User: The target is the anti-sigma F factor antagonist from Eubacteriales.

Target sequence: MKIECKKINRTLLVKLYGEIDHHYTEDIRDKIDREFNKQGCNNIILDFEDVGFMDSSGIGMIIGRYKIAQEKGGKACAFGLKDNAKRIFDMSGLNKLIACFQTKEEAINSI

Starting nanobody, numbered sequentially along the chain: QVQLVESGGGLVQPGRSLRLSCAASGYSIEYAVMAWYRQAPGKQRELVASINFLLETNYADSVKGRFTISRDNGKNTVYLQMNSLKPEDTAVYYCNVALENYWGQGTQVTVSS

Folding the sequences together gives this model.
């Protein structure tokens, strides 16, 4: 499990790698939250292009980041979800709260 | 570490009701898609009902109007209320975290006169 963060204006772009499950989600949220506050961002974009698996703890992690962005008056969205990660995102109902795009450019343009 | 334990099954007469419970431990169901499946003798396991964290539900056509899935996240538990039971509802009922490989051991429901 690996995370990379990059600031684009007031948006934190977070790239996630590997499998997102309940063993890693606490560390993931802590790192994202620290970078989000440190960089003075109000929007979050989650890049899932290199995520091969996600369970429902990953849904909770995404919701938590959505709430943090909302508290700053910003938005959260995702892109690059595929296979199992896309299925659990949609079946969970999260797609009704957080927009998911196919590309980075679409996600950036939405914010 | 993750466990799903079903309970509430039994032998009942047609037209009666049962309430199944599925208690989860080692795993929070708060944001999970929870499901009930059943498997009758000689048949494949089939989806009965599912519920997501927004409380949106889906039901097999054969149980619509008779069965109700619900969840209590505070108790980390999912329920299946089964009303107007029929002999064709006879099966082992399994609790499942949808799209994940967590299954209970099942609880037998037998409906016969």

All structures and outcomes here are computed predictions, not experimental measurements.

What happens in the first step, with N52R and E56Y in the binder's CDR2?

Model: The modelled interface deteriorates sharply, leaving no reliable pose. In the starting design, which remains the reference, Asn52 hydrogen-bonds to the backbone of target Met91 and Ser92, and Glu56 forms a salt bridge with target Lys96. Arginine may be too long for the first role, and tyrosine lacks the charge for the second.

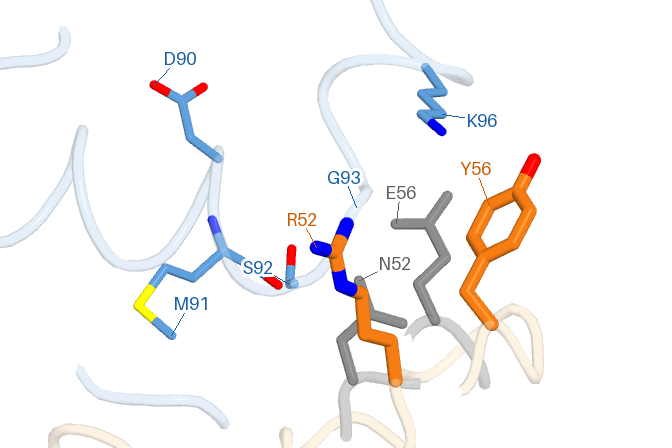
N52R and E56Y near target Met91, Ser92 and Lys96, with old side chains gray, new ones orange and target residues blue. Each close-up shows one of several predicted models, with close polar atoms joined by dashes; the description keeps to bonds found in a majority of the models.

User: What about Y27E in CDR1 with N52V?

Model: The pair is predicted to weaken binding greatly, and no dependable pose emerges. The binder gives up Tyr27, which hydrogen-bonds to target Ser56, and valine's side chain cannot make the hydrogen bonds of Asn52.

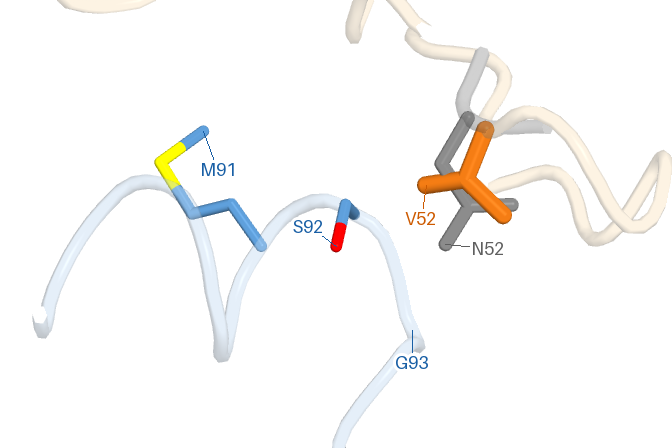
N52V beside target Met91, Ser92 and Gly93.

User: And A98L with E100H, in CDR3?

Model: The modelled interface deteriorates. Leu98 rests against target Met91, which alanine only grazes, but the binder's Leu99 loses that same contact. His100 removes a like-charge pairing with target Asp55, yet also drops the hydrogen bond to the backbone of target Ser56, perhaps the greater cost.

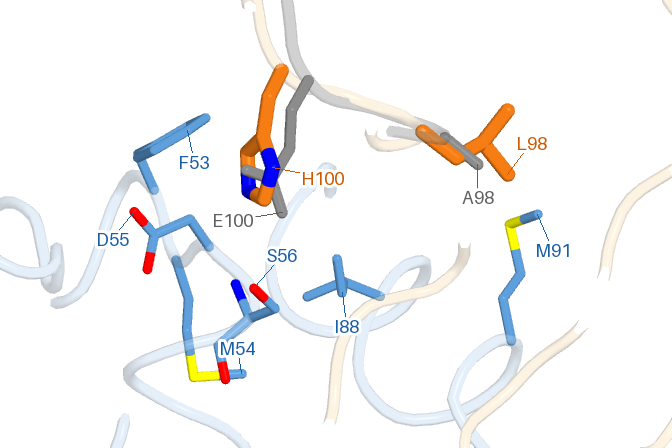
E100H and A98L near target Asp55, Ser56 and Met91.

User: How do S28G and N52F fare?

Model: They are predicted to weaken binding severely, with no trustworthy pose. The binder's Ser28 only brushes target Ser56, so the likelier cause is a bulky ring replacing the hydrogen-bonding Asn52, though the mutations are not separated.

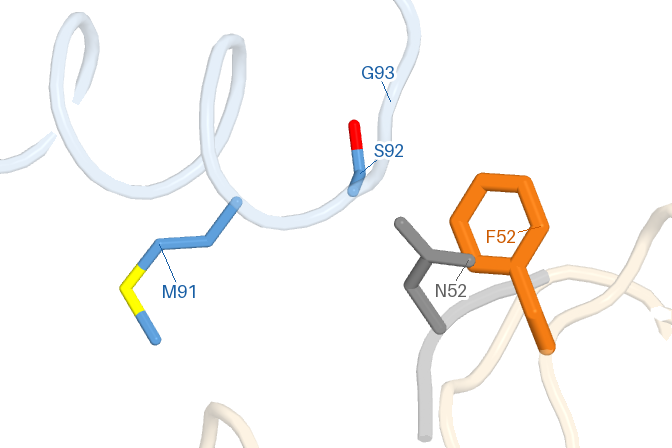
N52F beside target Met91, Ser92 and Gly93.

User: What do Y27R, A32S and Y102F do together?

Model: The modelled interface holds about level, so the reference stays. Arg27 trades a hydrogen bond to target Ser56 for a salt bridge with target Asp55. The binder's Ser32 and Glu100 each gain a hydrogen bond to that serine, while position 102 loses a faint touch on target His22. The added polar contacts bring no net benefit, possibly because they compete with water.

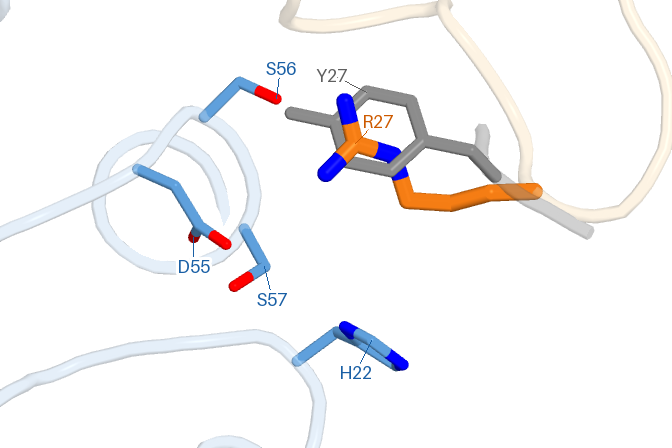
Y27R near target Asp55 and Ser56.

User: Suppose the mutations are Y31N, A32V and L99S?

Model: The modelled interface deteriorates drastically, and the pose becomes uncertain. In the reference, Tyr31 covers target Ile59, Gly60 and Ile63, and Leu99 lies against target Arg87, Ile88 and Met91. Small polar replacements probably leave both patches uncovered, while valine adds bulk near target Ser56.

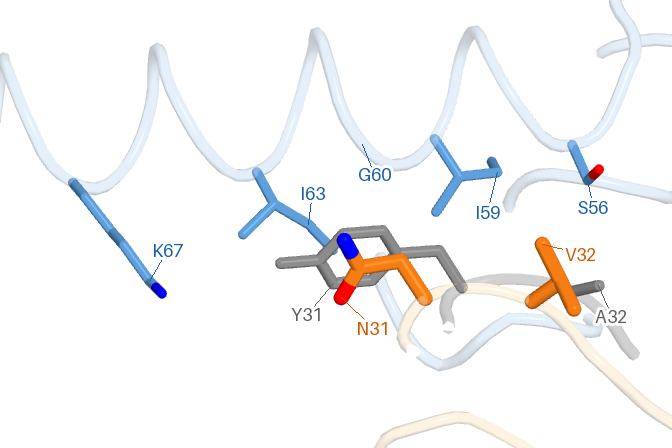
Y31N and A32V near target Ser56, Ile59, Gly60 and Ile63.

User: And Y27Q, Y31W and F53Y?

Model: This step is predicted to weaken binding. Gln27 hydrogen-bonds to target His22 instead of Ser56, Trp31 extends its packing to target Ser56, and Glu100 gains a hydrogen bond there. In CDR2, Tyr53 keeps target Ile63, Ser92 and Leu97 but loses Ile59, Gly93 and Leu94. That lost packing may matter, but no single mutation can be blamed.

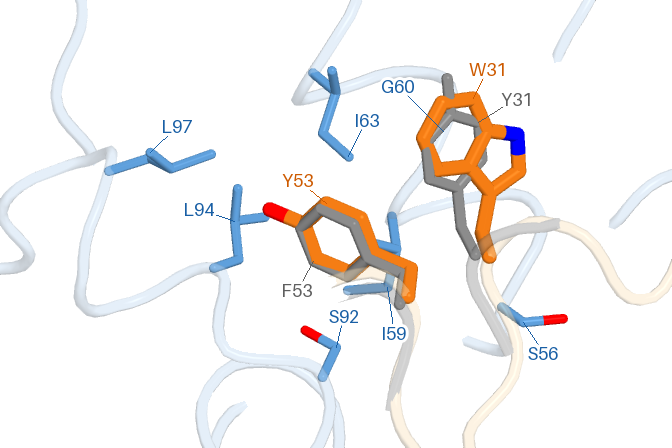
F53Y and Y31W near target Ile59, Ile63, Ser92 and Leu97.

User: What comes of V33F with Y102Q?

Model: The modelled interface deteriorates heavily, and no convincing pose remains. Val33 in CDR1 fits against target Met91 and Ser92, where phenylalanine may lack room. The binder's Tyr102 hardly reaches target His22, making it the less likely cause.

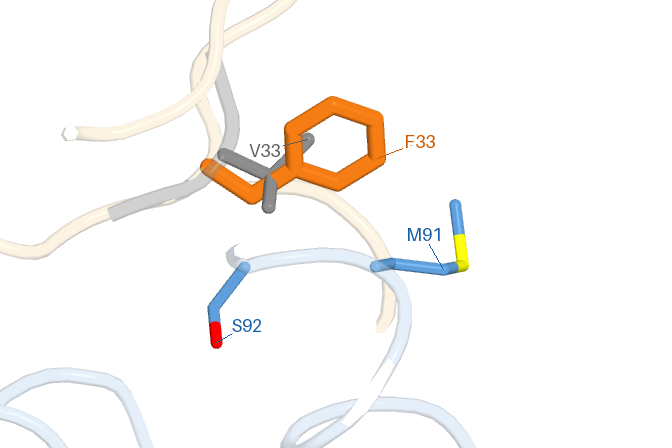
V33F beside target Met91 and Ser92.

User: How about Y27D and L99T?

Model: The modelled interface improves, and this becomes the reference. Asp27 has no lasting target contact, and Thr99 keeps only target Ile88. The binder's Glu100 gains a hydrogen bond to target Ser56, but Asn52 loses its bond to target Ser92, and the binder's Phe53 leaves target Leu94. These mostly lost contacts do not explain the gain.

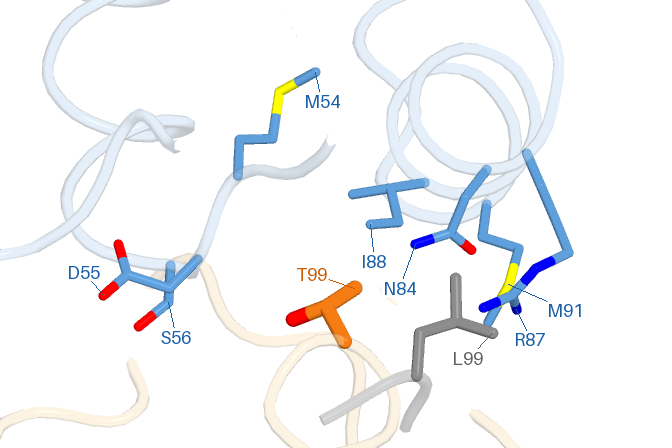
L99T near target Arg87, Ile88 and Met91.

User: What follows from N58K in CDR2 with T99I?

Model: They are predicted to strengthen binding greatly, and both carry forward into the reference. Ile99 keeps target Ile88 and adds the target's Phe53. Isoleucine retains threonine's branched shape with more nonpolar surface, which plausibly suits this patch. Binder position 58 has no stable contact before or after, though an indirect contribution remains possible.

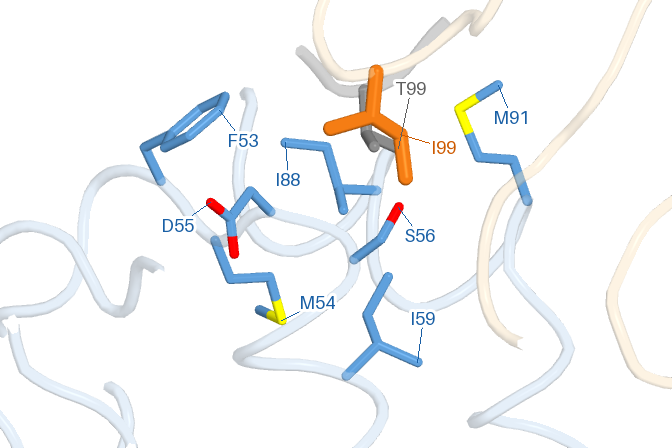
T99I near target Phe53 and Ile88.

User: And Y31F with E56L?

Model: Predicted binding is essentially unchanged, so neither is kept. Phe31 covers target Gly60 and Ile63 just as tyrosine does, suggesting the hydroxyl is dispensable. Leu56 leans on target Lys96, and that packing may offset the lost salt bridge.

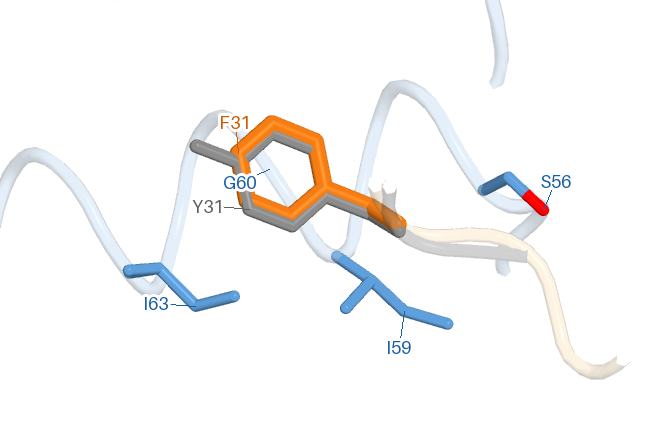
Y31F beside target Gly60 and Ile63.

User: What is the effect of Y31V, A32Q and E100Q?

Model: Predicted binding weakens sharply, with no reliable pose. Valine probably cannot replace the ring over target Gly60 and Ile63, and Gln32 may crowd target Ser56. Gln100 removes the charge near target Asp55 but may also disturb the hydrogen bonds to that serine.

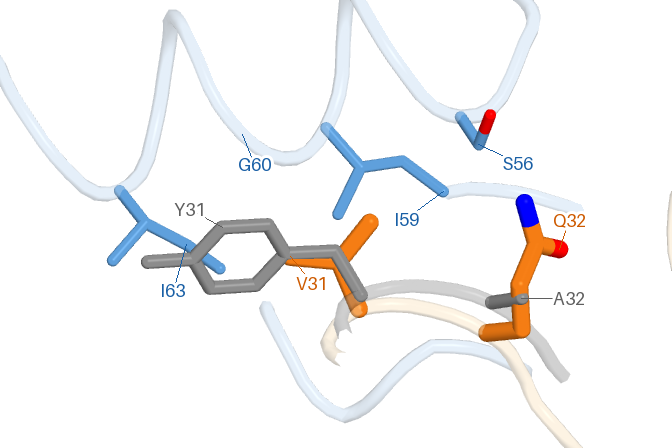
Y31V and A32Q near target Ser56, Gly60 and Ile63.

User: And A32W with I99E?

Model: The modelled interface deteriorates severely, and the binder has no well-defined placement. Glutamate would put a charge against target Phe53 and Ile88, and tryptophan is far larger than the alanine beside target Ser56. Either could be responsible.

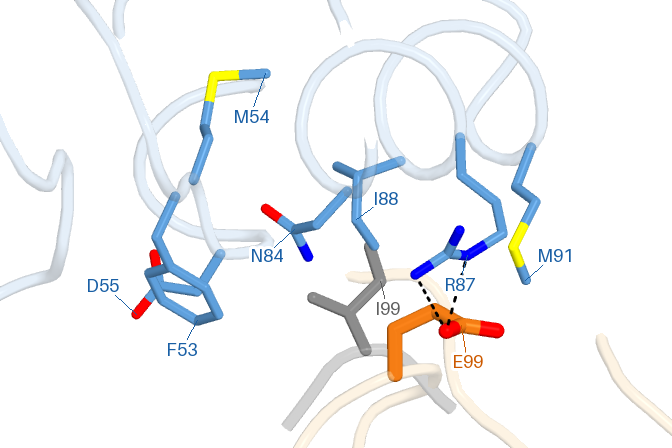
I99E near target Phe53, Asp55 and Ile88.

User: What do F53Y, L54I and A98V give?

Model: The modelled interface improves, and all three enter the reference. The binder's Tyr53 gives up target Ser92 and Gly93, keeps Ile63 and Leu97, and gains a hydrogen bond to target Lys67, a bond absent when F53Y came with Y27Q and Y31W. Ile54 adds target Leu97 to its contacts with Gly93 and Lys96. Val98, like alanine, only skims target Met91. The CDR2 pair seems the likelier source of the gain.

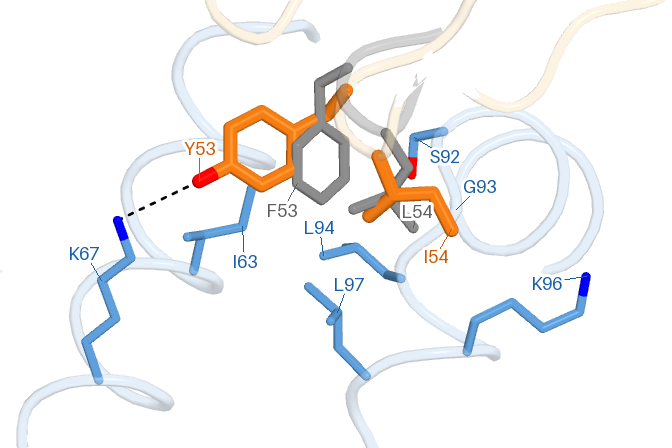
F53Y and L54I near target Ile63, Lys67, Lys96 and Leu97.

User: What about Y53F with I99F?

Model: This pair is predicted to weaken binding. The binder's Phe53 regains target Ser92, Gly93 and Leu94 but cannot hydrogen-bond to Lys67, and Ile54 slips off target Leu97. Phe99 keeps target Ile88 while moving from the target's Phe53 and Asp55 to Arg87 and Met91. Broader packing apparently does not repay those losses.

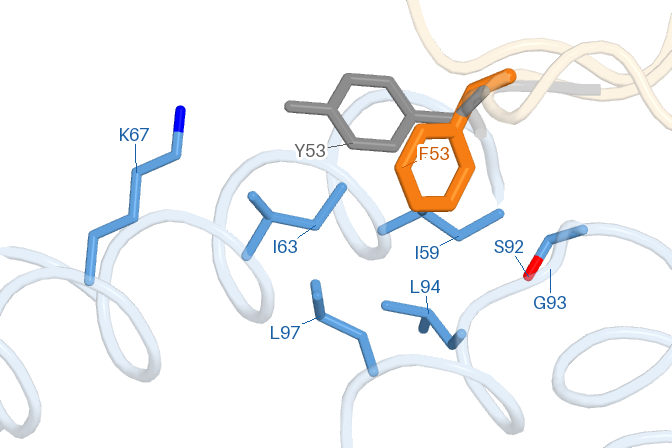
Y53F near target Ile63, Lys67, Ser92 and Leu97.

User: And N52S with Y53N?

Model: The modelled interface deteriorates greatly. Ser52 still touches target Ser92 but misses the hydrogen bond to the Met91 backbone. Asn53 only grazes target Ile59, Ile63 and Ser92, losing the ring's packing and the bond to Lys67. The binder's Glu56 also loses its salt bridge with target Lys96. Both replacements look too short.

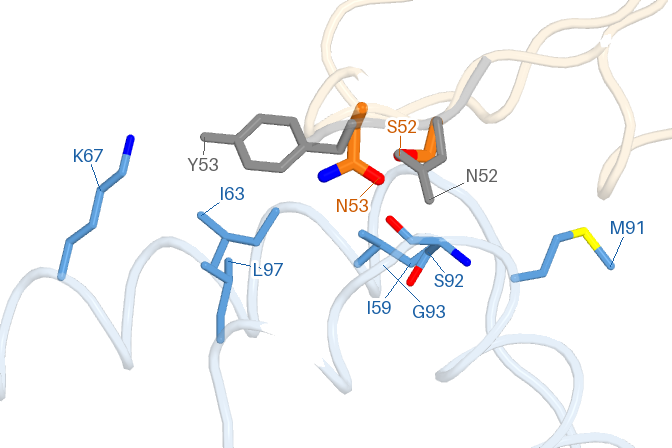
Y53N and N52S near target Ile63, Lys67, Met91 and Ser92.

User: How do A32Q, N52G and I54L fare?

Model: They are predicted to weaken binding drastically, leaving no credible pose. Glycine removes the side chain that bonds to target Met91, and Gln32 may crowd target Ser56. Leu54, near target Gly93 and Lys96, was tolerated in earlier references, so it is the least suspect.

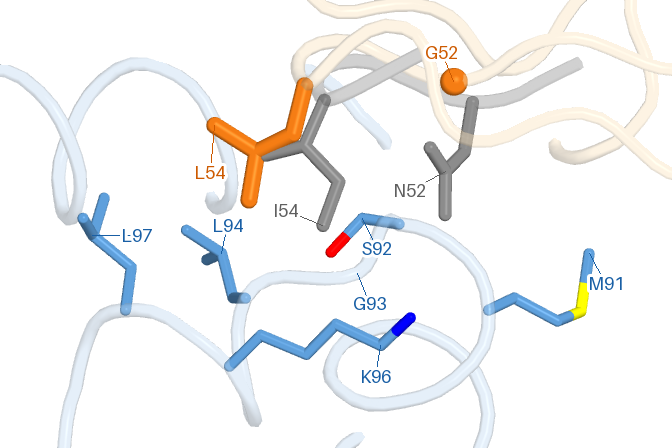
I54L and N52G near target Met91, Gly93, Lys96 and Leu97.

User: Which design is best overall?

Model: The reference from the F53Y, L54I and A98V step, which also carries Y27D, N58K and, by way of threonine, L99I. It is predicted to bind far more strongly than the start, with a confidently modelled interface.

Final sequence: QVQLVESGGGLVQPGRSLRLSCAASGDSIEYAVMAWYRQAPGKQRELVASINYILETKYADSVKGRFTISRDNGKNTVYLQMNSLKPEDTAVYYCNVVIENYWGQGTQVTVSS

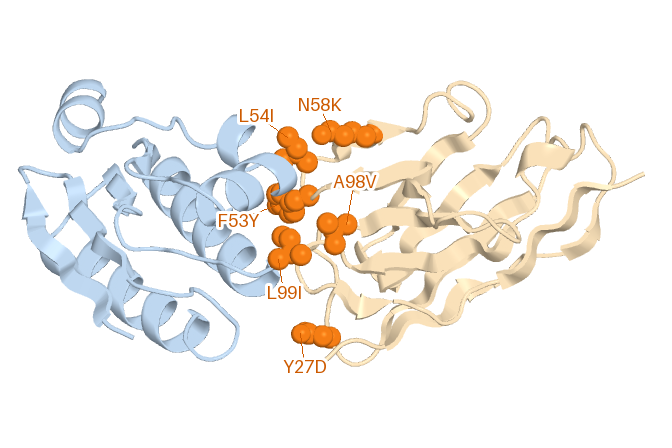
The final complex, with the target pale blue, the binder pale orange and side chains that differ from the start as orange spheres.

User: What does this target want from a binder?

Model: The predictions favor nonpolar packing secured by a few hydrogen bonds. In CDR1, that means tyrosine or phenylalanine at 31 over target Gly60 and Ile63, a small residue at 32, and compact Val33 against target Met91 and Ser92.

In CDR2, they favor Asn52 bonding to the target's Met91 backbone, a ring at 53 on target Ile63 and Leu97, ideally tyrosine reaching Lys67, and Ile54 beside it. Glu56 pairs with target Lys96, though leucine appears tolerated.

In CDR3, they favor Ile99 on target Phe53 and Ile88, and Glu100 hydrogen-bonding to target Ser56 despite the nearby Asp55.

They argue against replacing the binder's Asn52, losing the ring at 31 or 53, adding bulk at 32 or 33, and putting serine or glutamate at 99. Every step combines mutations, so these preferences for individual positions remain inferences.